# Nanobody replacements at the interface with a Streptomyces sigma factor

The target is a sigma-70 family RNA polymerase sigma factor from Streptomyces.

Target sequence: MTADPIAPLSEAAKRVAERLVFGDTDGAIAAHLYLSVHGVRSQLQAARRHVGCPPGASRAVLVHSLLIARHVDPPVCRRPAPHLDENEQRLLLALTRHSRNATIGAAIGVSPRDVRAEIDSLLAKTCADNTAHLLGLAHVWELLEDTASASAPSAAGPA

Starting nanobody, numbered sequentially along the chain: QVQLQESGGGLVQPGGSLRLSCAASGSISSNSAMGWYRQAPGKQREPVAISIGFVVQFYAEPVKGRFTISRDNAQNKVYLQMNSLKPEDTAVYYCWLRLYRQKSSSWGQGTQVTVSS

Backbone model:
């Protein structure tokens, strides 16, 4: 039986990374784990290297990467999944890949200056504290699944 | 179910290069894991290189710096560029897919890579 090919994070890095899905800041993580802020940042850099995040990747991209690689569990949330319209869904998916307003804006068809307002609206709708928390919740609510094209023609209509 | 078809294997001299290709049937989520395992005679199948989403990449230590995984999500293909090949790289190479949020994996039939003088 082949083992999972991706090695787990060190225990130190995992303890820090587990807080990211709740949207915790470096200071909040440091206080919660009784670590220095420098220590938290060092462990987050180790986690970034472990999953291959590019330099400058947002905390949201890092959270998404940790979750799809199954290094951490999504946060606990009892609220039902919100309904997202097409534009909101497009923004959510862009946040998994893009870290800067310029690239996010290009992906969703809005100017970089309007990106912040769109993000704030989505955070308010989902009651997420920040985009890292939002992506943690998106995994809980399974809002990031693509539609499989191999199944689409059979679902299109009556015979 | 998803079918995987490898190509690009063969015989090559030490120091040579090969490029493996794998095509998946159907549409595959960008958050799915795709990649390559290998199995040498008498050994267990081992991971070589895995790509998950747009940013996550894993390489086994013996191949770091020599092998590069790349992915074409539009065509549902994954590639393994193998440079500076060594006799120890001789194995059957299998394409591997784990669909987003699925427990089970899909495997190709394998392609032989032989590195010999």
């Amino acid at each position: 039986m082949t083992a999972d090919p991706i090695a787990p994070l060190s225990e130190a890095a995992k303890r820090v990374a587990e807080r990211l899905v709740f949207g915790d800041t470096d200071g909040a993580i440091a206080a919660h784990l009784y670590l220095s802020v420098h220590g938290v940042r060092s462990q987050l850099q180790a986690a970034r290297r472990h999953v291959g995040c590019p330099p400058g990747a947002s905390r949201a991209v890092l959270v998404h990467s940790l979750l799809i690689a199954r290094h951490v569990d999504p946060p606990v949330c009892r609220r039902p999944a919100p309904h997202l319209d097409e534009n909101e869904q497009r923004l959510l998916l862009a946040l998994t890949r893009h870290s800067r307003n310029a690239t996010i804006g290009a992906a969703i068809g809005v100017s970089p200056r309007d990106v912040r307002a769109e993000i704030d609206s989505l955070l308010a709708k989902t009651c997420a504290d920040n985009t890292a928390h939002l992506l943690g919740l998106a995994h809980v609510w399974e809002l990031l699944e693509d539609t499989a094209s191999a199944s689409a023609p059979s679902a299109a209509g009556p015979a | 179910q998803v079918q995987l078809q490898e190509s690009g294997g063969g015989l090559v001299q030490p120091g040579g290069s090969l490029r493996l290709s794998c095509a998946a049937s159907g549409s595959i989520s960008s958050n799915s894991a795709m990649g390559w395992y290998r199995q040498a005679p008498g050994k267990q199948r081992e991971p070589v290189a895995i790509s998950i989403g747009f940013v996550v990449q894993f390489y086994a230590e013996p191949v770091k710096g020599r092998f590069t995984i790349s992915r074409d999500n539009a065509q549902n293909k994954v590639y393994l560029q193998m440079n500076s090949l060594k006799p120890e790289d001789t194995a059957v190479y299998y394409c591997w897919l784990r669909l987003y949020r699925q427990k089970s994996s899909s495997w190709g039939q394998g392609t032989q890579v032989t590195v010999s003088s």

All structures and changes in binding described here are computed, and none is measured.

## CDR2 and the target's N-terminal segment

Set against the starting design, p.Phe54Gly/p.Phe58Tyr/p.Arg101Gly shows inferior predicted binding. Gly54 gives up the contact with target Arg97, and Tyr58 does not hold the phenylalanine's place against target Pro5 and Ile6. Gly101 loses the salt bridges to target Glu142 and Glu145 and only grazes Arg70. Any of these losses could contribute, and the starting design remains the running best.

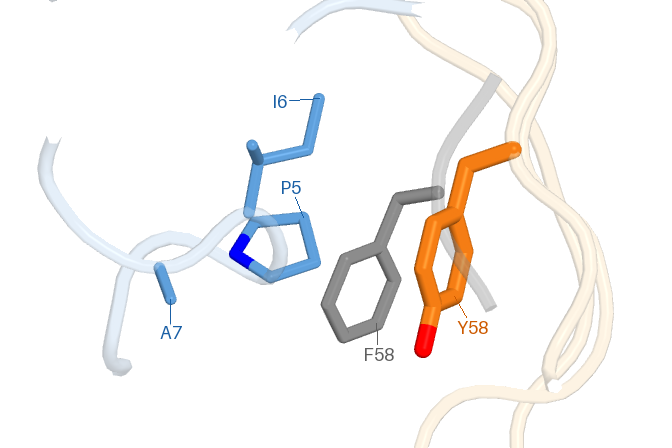
Binder p.Phe58Tyr near target Pro5, Ile6 and Ala7, with the old side chain gray, the new one orange and target residues blue. Dashes in these pictures mark polar contacts in a single prediction; the text goes by what most predictions agree on, which may be fewer bonds.

The mutant p.Ile50Phe/p.Leu99Met is predicted to reduce affinity and is not kept. Phe50 rests on target Pro5 as isoleucine did, while Met99 loses a marginal contact with target Arg70. These small differences do not explain the decline.

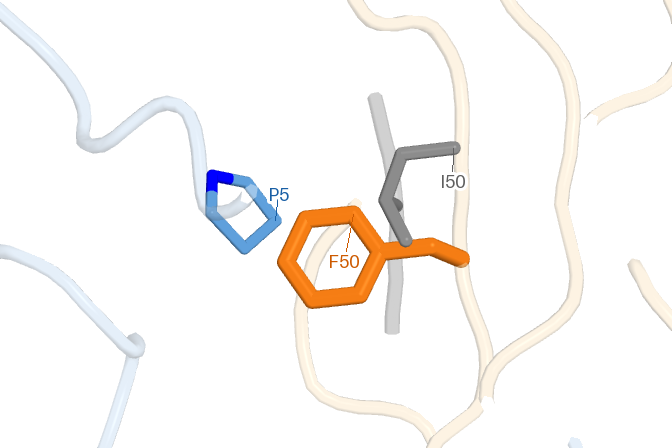
Binder p.Ile50Phe beside target Pro5.

Modelled with the target, p.Asn31Leu/p.Val56Ile/p.Phe58Tyr appears to be a stronger binder and becomes the running best. Leu31 trades hydrogen bonds with target His64 and the Leu144 backbone for packing against Leu144. The larger Ile56 keeps target Ser65 and also reaches Pro5, Val51 and Ile68, while Tyr58 lies along target Thr2 to Pro5.

The nanobody shifts, bringing its Ile52 onto target Pro5 and its Trp96 onto target Ile6. Binder Pro47 and Ile50 leave that proline, and binder Ser29 releases target Asp146. Better nonpolar packing is a plausible cause, although the individual contributions are not separated here.

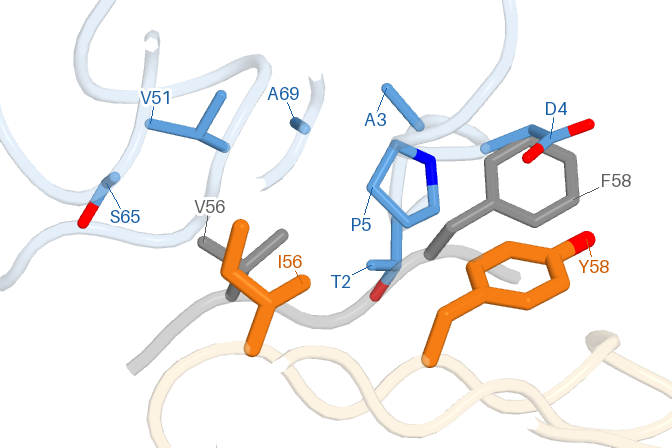
Binder p.Val56Ile/p.Phe58Tyr with target Thr2 to Pro5, Val51, Ser65 and Ala69.

With p.Leu31Gly/p.Ile52Val/p.Tyr58Trp, computed target engagement is greatly reduced relative to the running best. No reliable bound arrangement emerges, so the new contacts are unknown. Glycine removes the side chain that met target Leu144, valine shortens the one against target Pro5, Ile68 and Ala69, and tryptophan enlarges the ring beside the target's N-terminus.

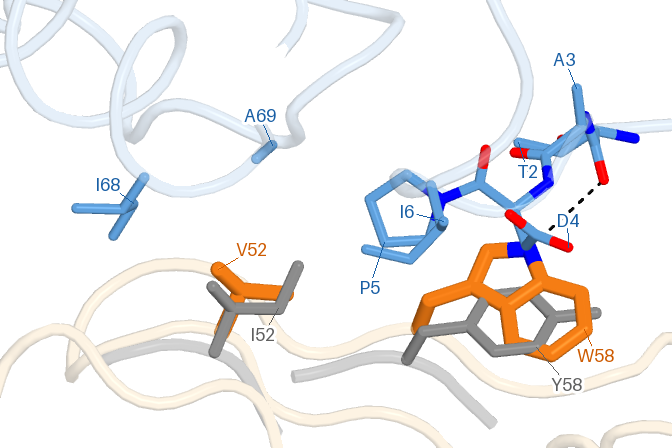
Binder p.Ile52Val/p.Tyr58Trp with target Thr2 to Ile6, Ile68 and Ala69.

For p.Val55Leu/p.Trp96Phe, predicted binding gets much worse. Leu55, like valine, only skims the target, and Phe96 meets target Pro5 where tryptophan met Ile6. The nanobody moves, separating its Ile52 and Ile56 from target Pro5 and its Tyr58 from target Ala3. A salt bridge from binder Arg98 to target Asp4 and packing of binder Phe54 against target Pro153 apparently fail to compensate.

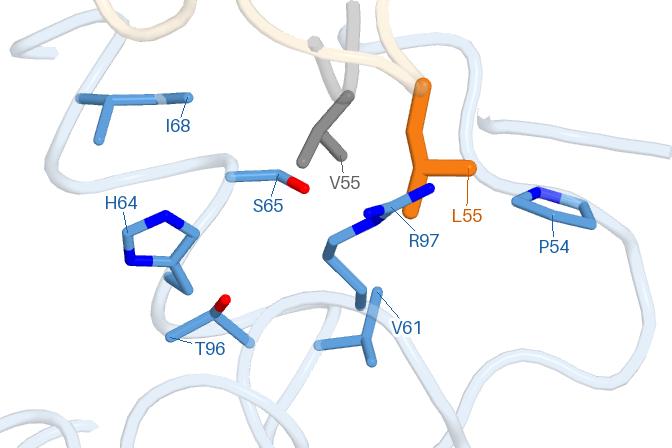
Binder p.Val55Leu with target Val61, His64, Ser65, Ile68, Thr96 and Arg97.

When p.Gln57Thr is set against the running best, their predicted binding is about the same. Neither side chain engages the target steadily, which may explain the tolerance. Gln57 is retained.

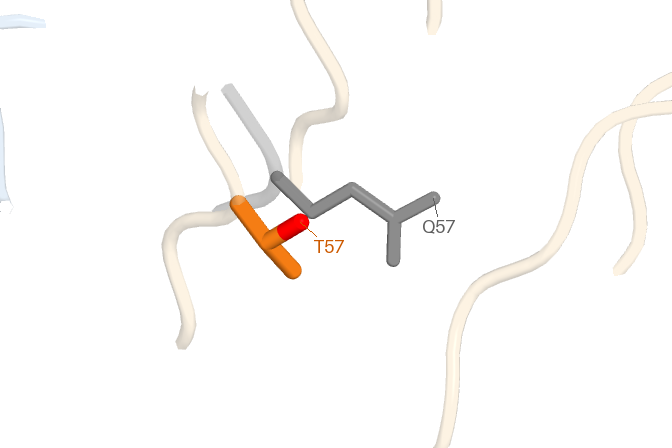
Binder p.Gln57Thr, with no target residue near enough to draw.

The replacement p.Ile56Asp is predicted to reduce affinity sharply. Isoleucine sits among target Pro5, Val51, Ser65 and Ile68, whereas the aspartate mutant cannot be placed with confidence. This largely nonpolar patch probably offers a carboxylate too little in return for the water it must shed.

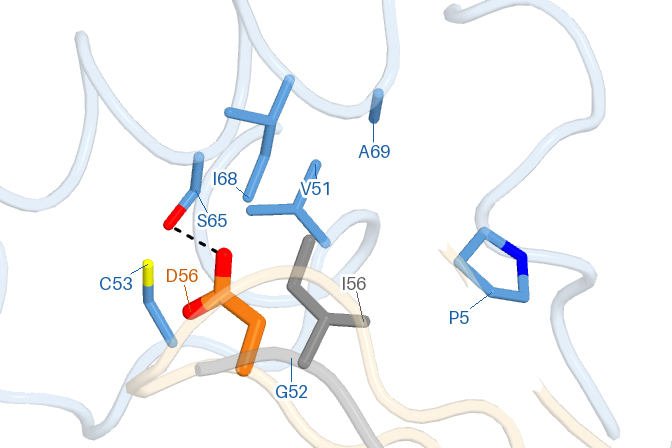
Binder p.Ile56Asp with target residues including Pro5, Val51, Ser65 and Ile68.

## CDR3 and neighbouring loops around target Arg70

In the modelled complex, p.Tyr100Phe/p.Lys103His seems no different as a binder, and it is not carried forward. Phe100 loses the hydrogen bond and packing with target His139, but stays against Glu145 and bonds through its backbone to target Arg70. His103 only brushes that arginine, as lysine did, and binder Asn73 gains a hydrogen bond to target Asp146. The tyrosine hydroxyl thus appears dispensable in this combination.

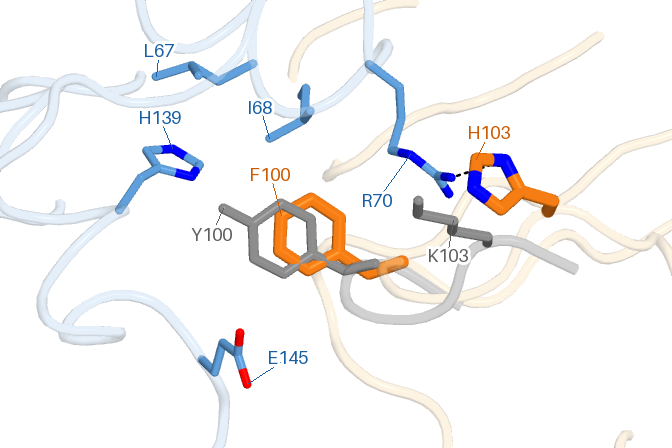
Binder p.Tyr100Phe/p.Lys103His with target Leu67, Ile68, Arg70, His139 and Glu145.

The effect of p.Arg98Tyr is a large fall in predicted engagement. Binder Arg98 lies against target Arg70 despite their like charges, and it donates a hydrogen bond to the backbone of target Ala69. Tyrosine removes the potential repulsion but yields no dependable complex, suggesting that arginine's reach and hydrogen bonding outweigh the electrostatic cost.

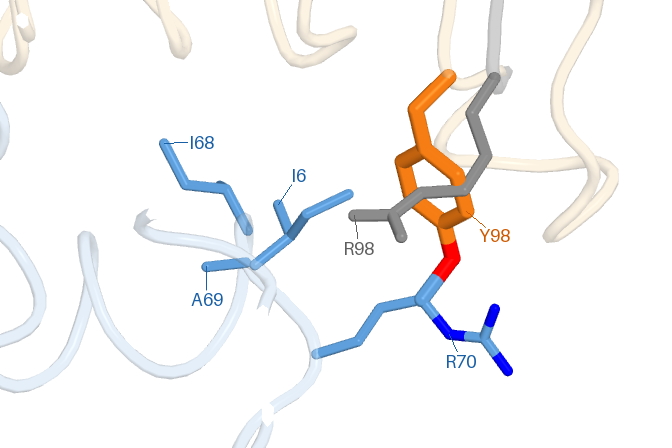
Binder p.Arg98Tyr with target Ile6, Ile68, Ala69 and Arg70.

As for p.Ser27Trp/p.Val55His/p.Trp96Ala, computed binding becomes far weaker. Trp27 settles against target Ala148 and Ser149, bonding to the Ala148 backbone, and His55 touches target Pro54 and bonds to Ser65. However, Ala96 no longer reaches target Ile6, and the displaced nanobody loses CDR2 contacts with target Pro5 and Ala3. The same losses accompany p.Val55Leu/p.Trp96Phe, but both mutants alter positions 55 and 96, so neither position can be singled out.

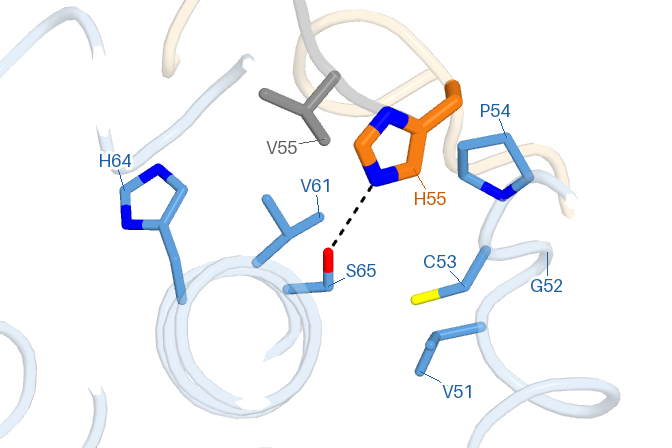
Binder p.Val55His with target Val51 to Pro54, Val61, His64 and Ser65.

Against the running best, p.Phe54Asp/p.Gln102Gly shows superior predicted binding, and both replacements are carried forward. Phe54 had only a glancing contact with target Arg97, whereas Asp54 bonds to it through its backbone. Gly102 preserves the backbone hydrogen bond to target Arg70. An acidic residue near an arginine may help, as may glycine's conformational freedom, but their effects are not separated.

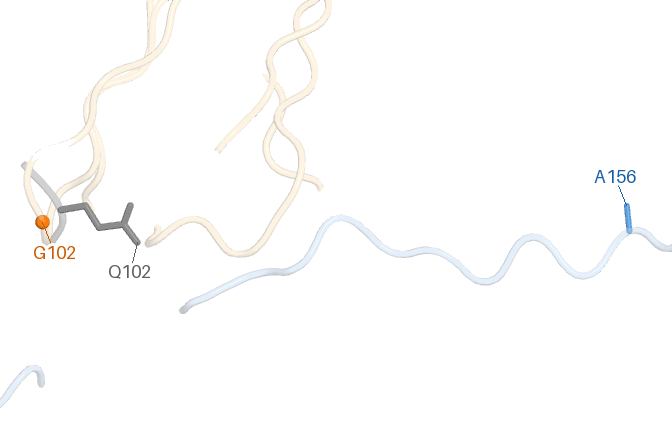
Binder p.Gln102Gly with target Ala156.

Compared with this new running best, p.Leu31Asn/p.Gln57Thr/p.Leu99Pro is expected to lower affinity. Asn31 stays against target Ile68 but exchanges packing on Leu144 and Glu145 for a bond to the Leu144 backbone. Thr57 remains uninvolved, and Pro99 keeps the backbone bond to target Arg70. Binder Gly102 loses its own bond to that arginine, while binder Arg98 gains one to the backbone of target Ile68. Poorer packing at position 31 or an altered CDR3 could be responsible.

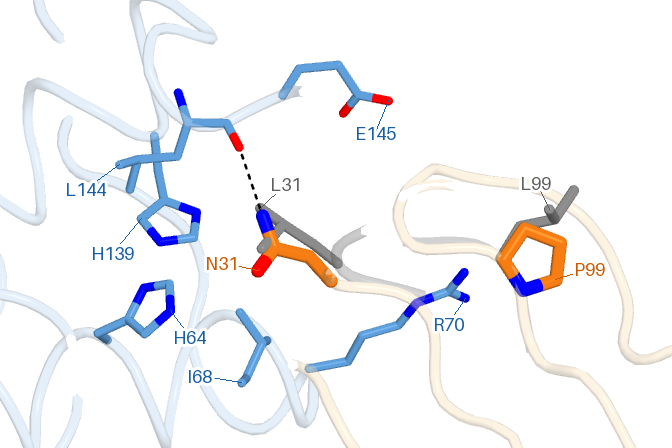
Binder p.Leu31Asn/p.Leu99Pro with target His64, Ile68, Arg70, His139, Leu144 and Glu145.

The p.Lys103Pro mutant is modelled as a stronger binder and becomes the running best. Neither lysine nor proline makes a lasting target contact, although binder Gly26 gains a main-chain hydrogen bond with target Ala150. Local contacts do not explain the gain. Proline may stiffen CDR3, or it may help to remove a positive charge near target Arg70, though His103 brought no gain alongside Phe100.

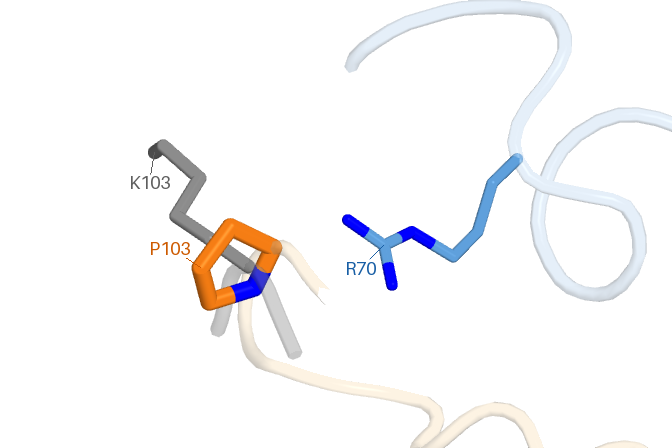
Binder p.Lys103Pro with target Arg70.

## CDR1, CDR2 and the target's terminal segments

Predicted engagement with p.Ser29Leu/p.Tyr58Ile/p.Arg98Trp is far below that of the running best, and no trustworthy complex results. The replacements remove the hydroxyl bonded to target Glu145, the ring against target Asp4 and Pro5, and the arginine bonded to target Ala69. The result agrees with p.Arg98Tyr in disfavoring an aromatic residue there, though the other replacements may contribute.

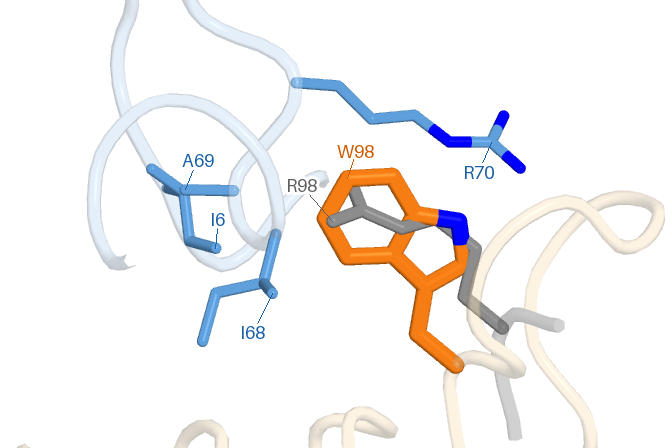
Binder p.Arg98Trp with target Ile6, Ile68, Ala69 and Arg70.

With p.Leu31Asn alone, predicted binding gets much worse. Leucine spans target Ile68, Leu144 and Glu145, whereas asparagine keeps Ile68 and bonds to target His64. The nanobody repositions, recovering some starting contacts with target Thr2 and Pro5 but losing the bonds from its Gly26, Ile28 and Ser29 to target Ala150, Ala148 and Glu145, respectively. Leucine's nonpolar packing therefore seems to hold CDR1 alongside the target's C-terminal strand.

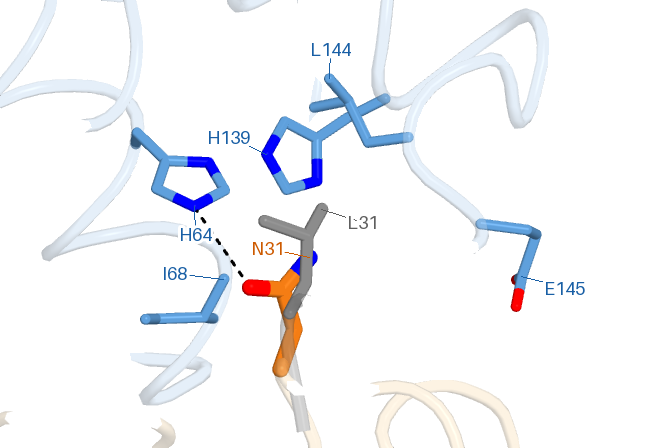
Binder p.Leu31Asn with target His64, Ile68, His139, Leu144 and Glu145.

Set against the running best, p.Ile50Gly/p.Ile52Ser/p.Gly102Ala is far inferior in computed binding. Gly50 loses target Ile6, and Ser52 retains target Ile68 and Ala69 but not Pro5 or Ile6. Ala102 keeps the backbone bond to target Arg70. As the nanobody shifts, the same CDR1 bonds break, despite new contacts from its Trp96, Arg98 and Arg101 to target Pro5, Asp4 and Arg70, respectively. Lost hydrophobic bulk in CDR2 is a plausible cause, but it is not isolated.

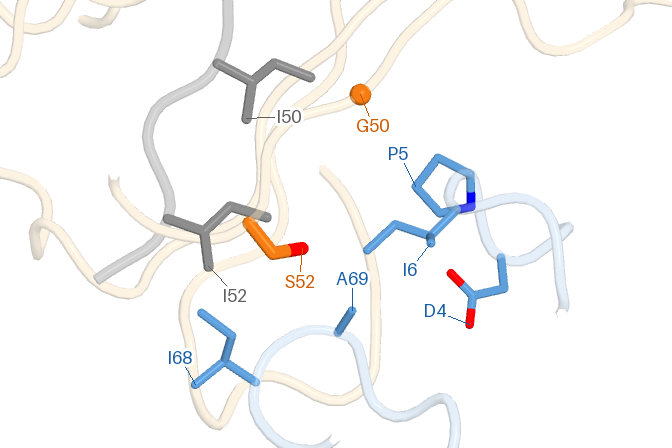
Binder p.Ile50Gly/p.Ile52Ser with target Asp4, Pro5, Ile6, Ile68 and Ala69.

## The whole interface

The overall best design carries p.Asn31Leu/p.Phe54Asp/p.Val56Ile/p.Phe58Tyr/p.Gln102Gly/p.Lys103Pro. It is predicted to bind far better than the starting nanobody, through a confidently modelled interface.

Final sequence: QVQLQESGGGLVQPGGSLRLSCAASGSISSLSAMGWYRQAPGKQREPVAISIGDVIQYYAEPVKGRFTISRDNAQNKVYLQMNSLKPEDTAVYYCWLRLYRGPSSSWGQGTQVTVSS

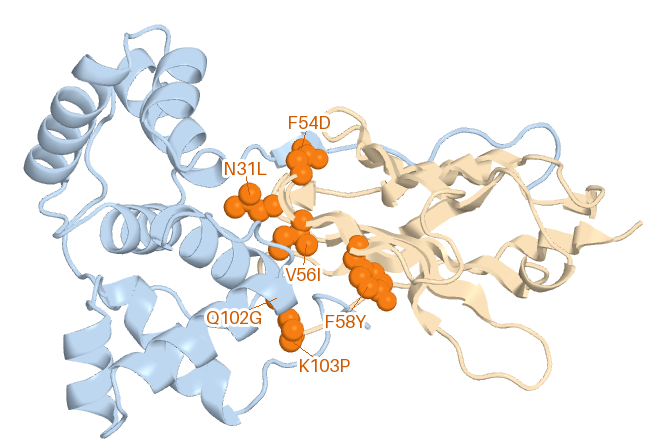
The final complex, with the target pale blue, the binder pale orange and side chains that differ from the start as orange spheres.

The predictions favor a binder that covers target Pro5, Ile6, Val51, Ile68 and Leu144 with nonpolar side chains. Single replacements most clearly support binder Leu31 and Ile56, while the case for binder Ile50, Ile52, Val55, Tyr58 and Trp96 rests on contacts and combined mutants.

Around this core, the favored design pairs the backbone of its Gly26, Ile28 and Ser30 with target Ala150, Ala148 and Asp146. It keeps Arg98 for the target Ala69 backbone, an aromatic ring at position 100 against target Glu145, and Arg101 for target Glu142 and Glu145. Binder Asp54 and Gly102, favored as a pair, offer backbone bonds to target Arg97 and Arg70, and binder Pro103 appears to help indirectly.

The predictions argue against asparagine at binder position 31, an acid at 56, aromatics at 98, and combinations that shrink 52 or 96. New polar contacts are a poor exchange when they come with a shift that detaches CDR1 from the target strand or CDR2 from target Pro5.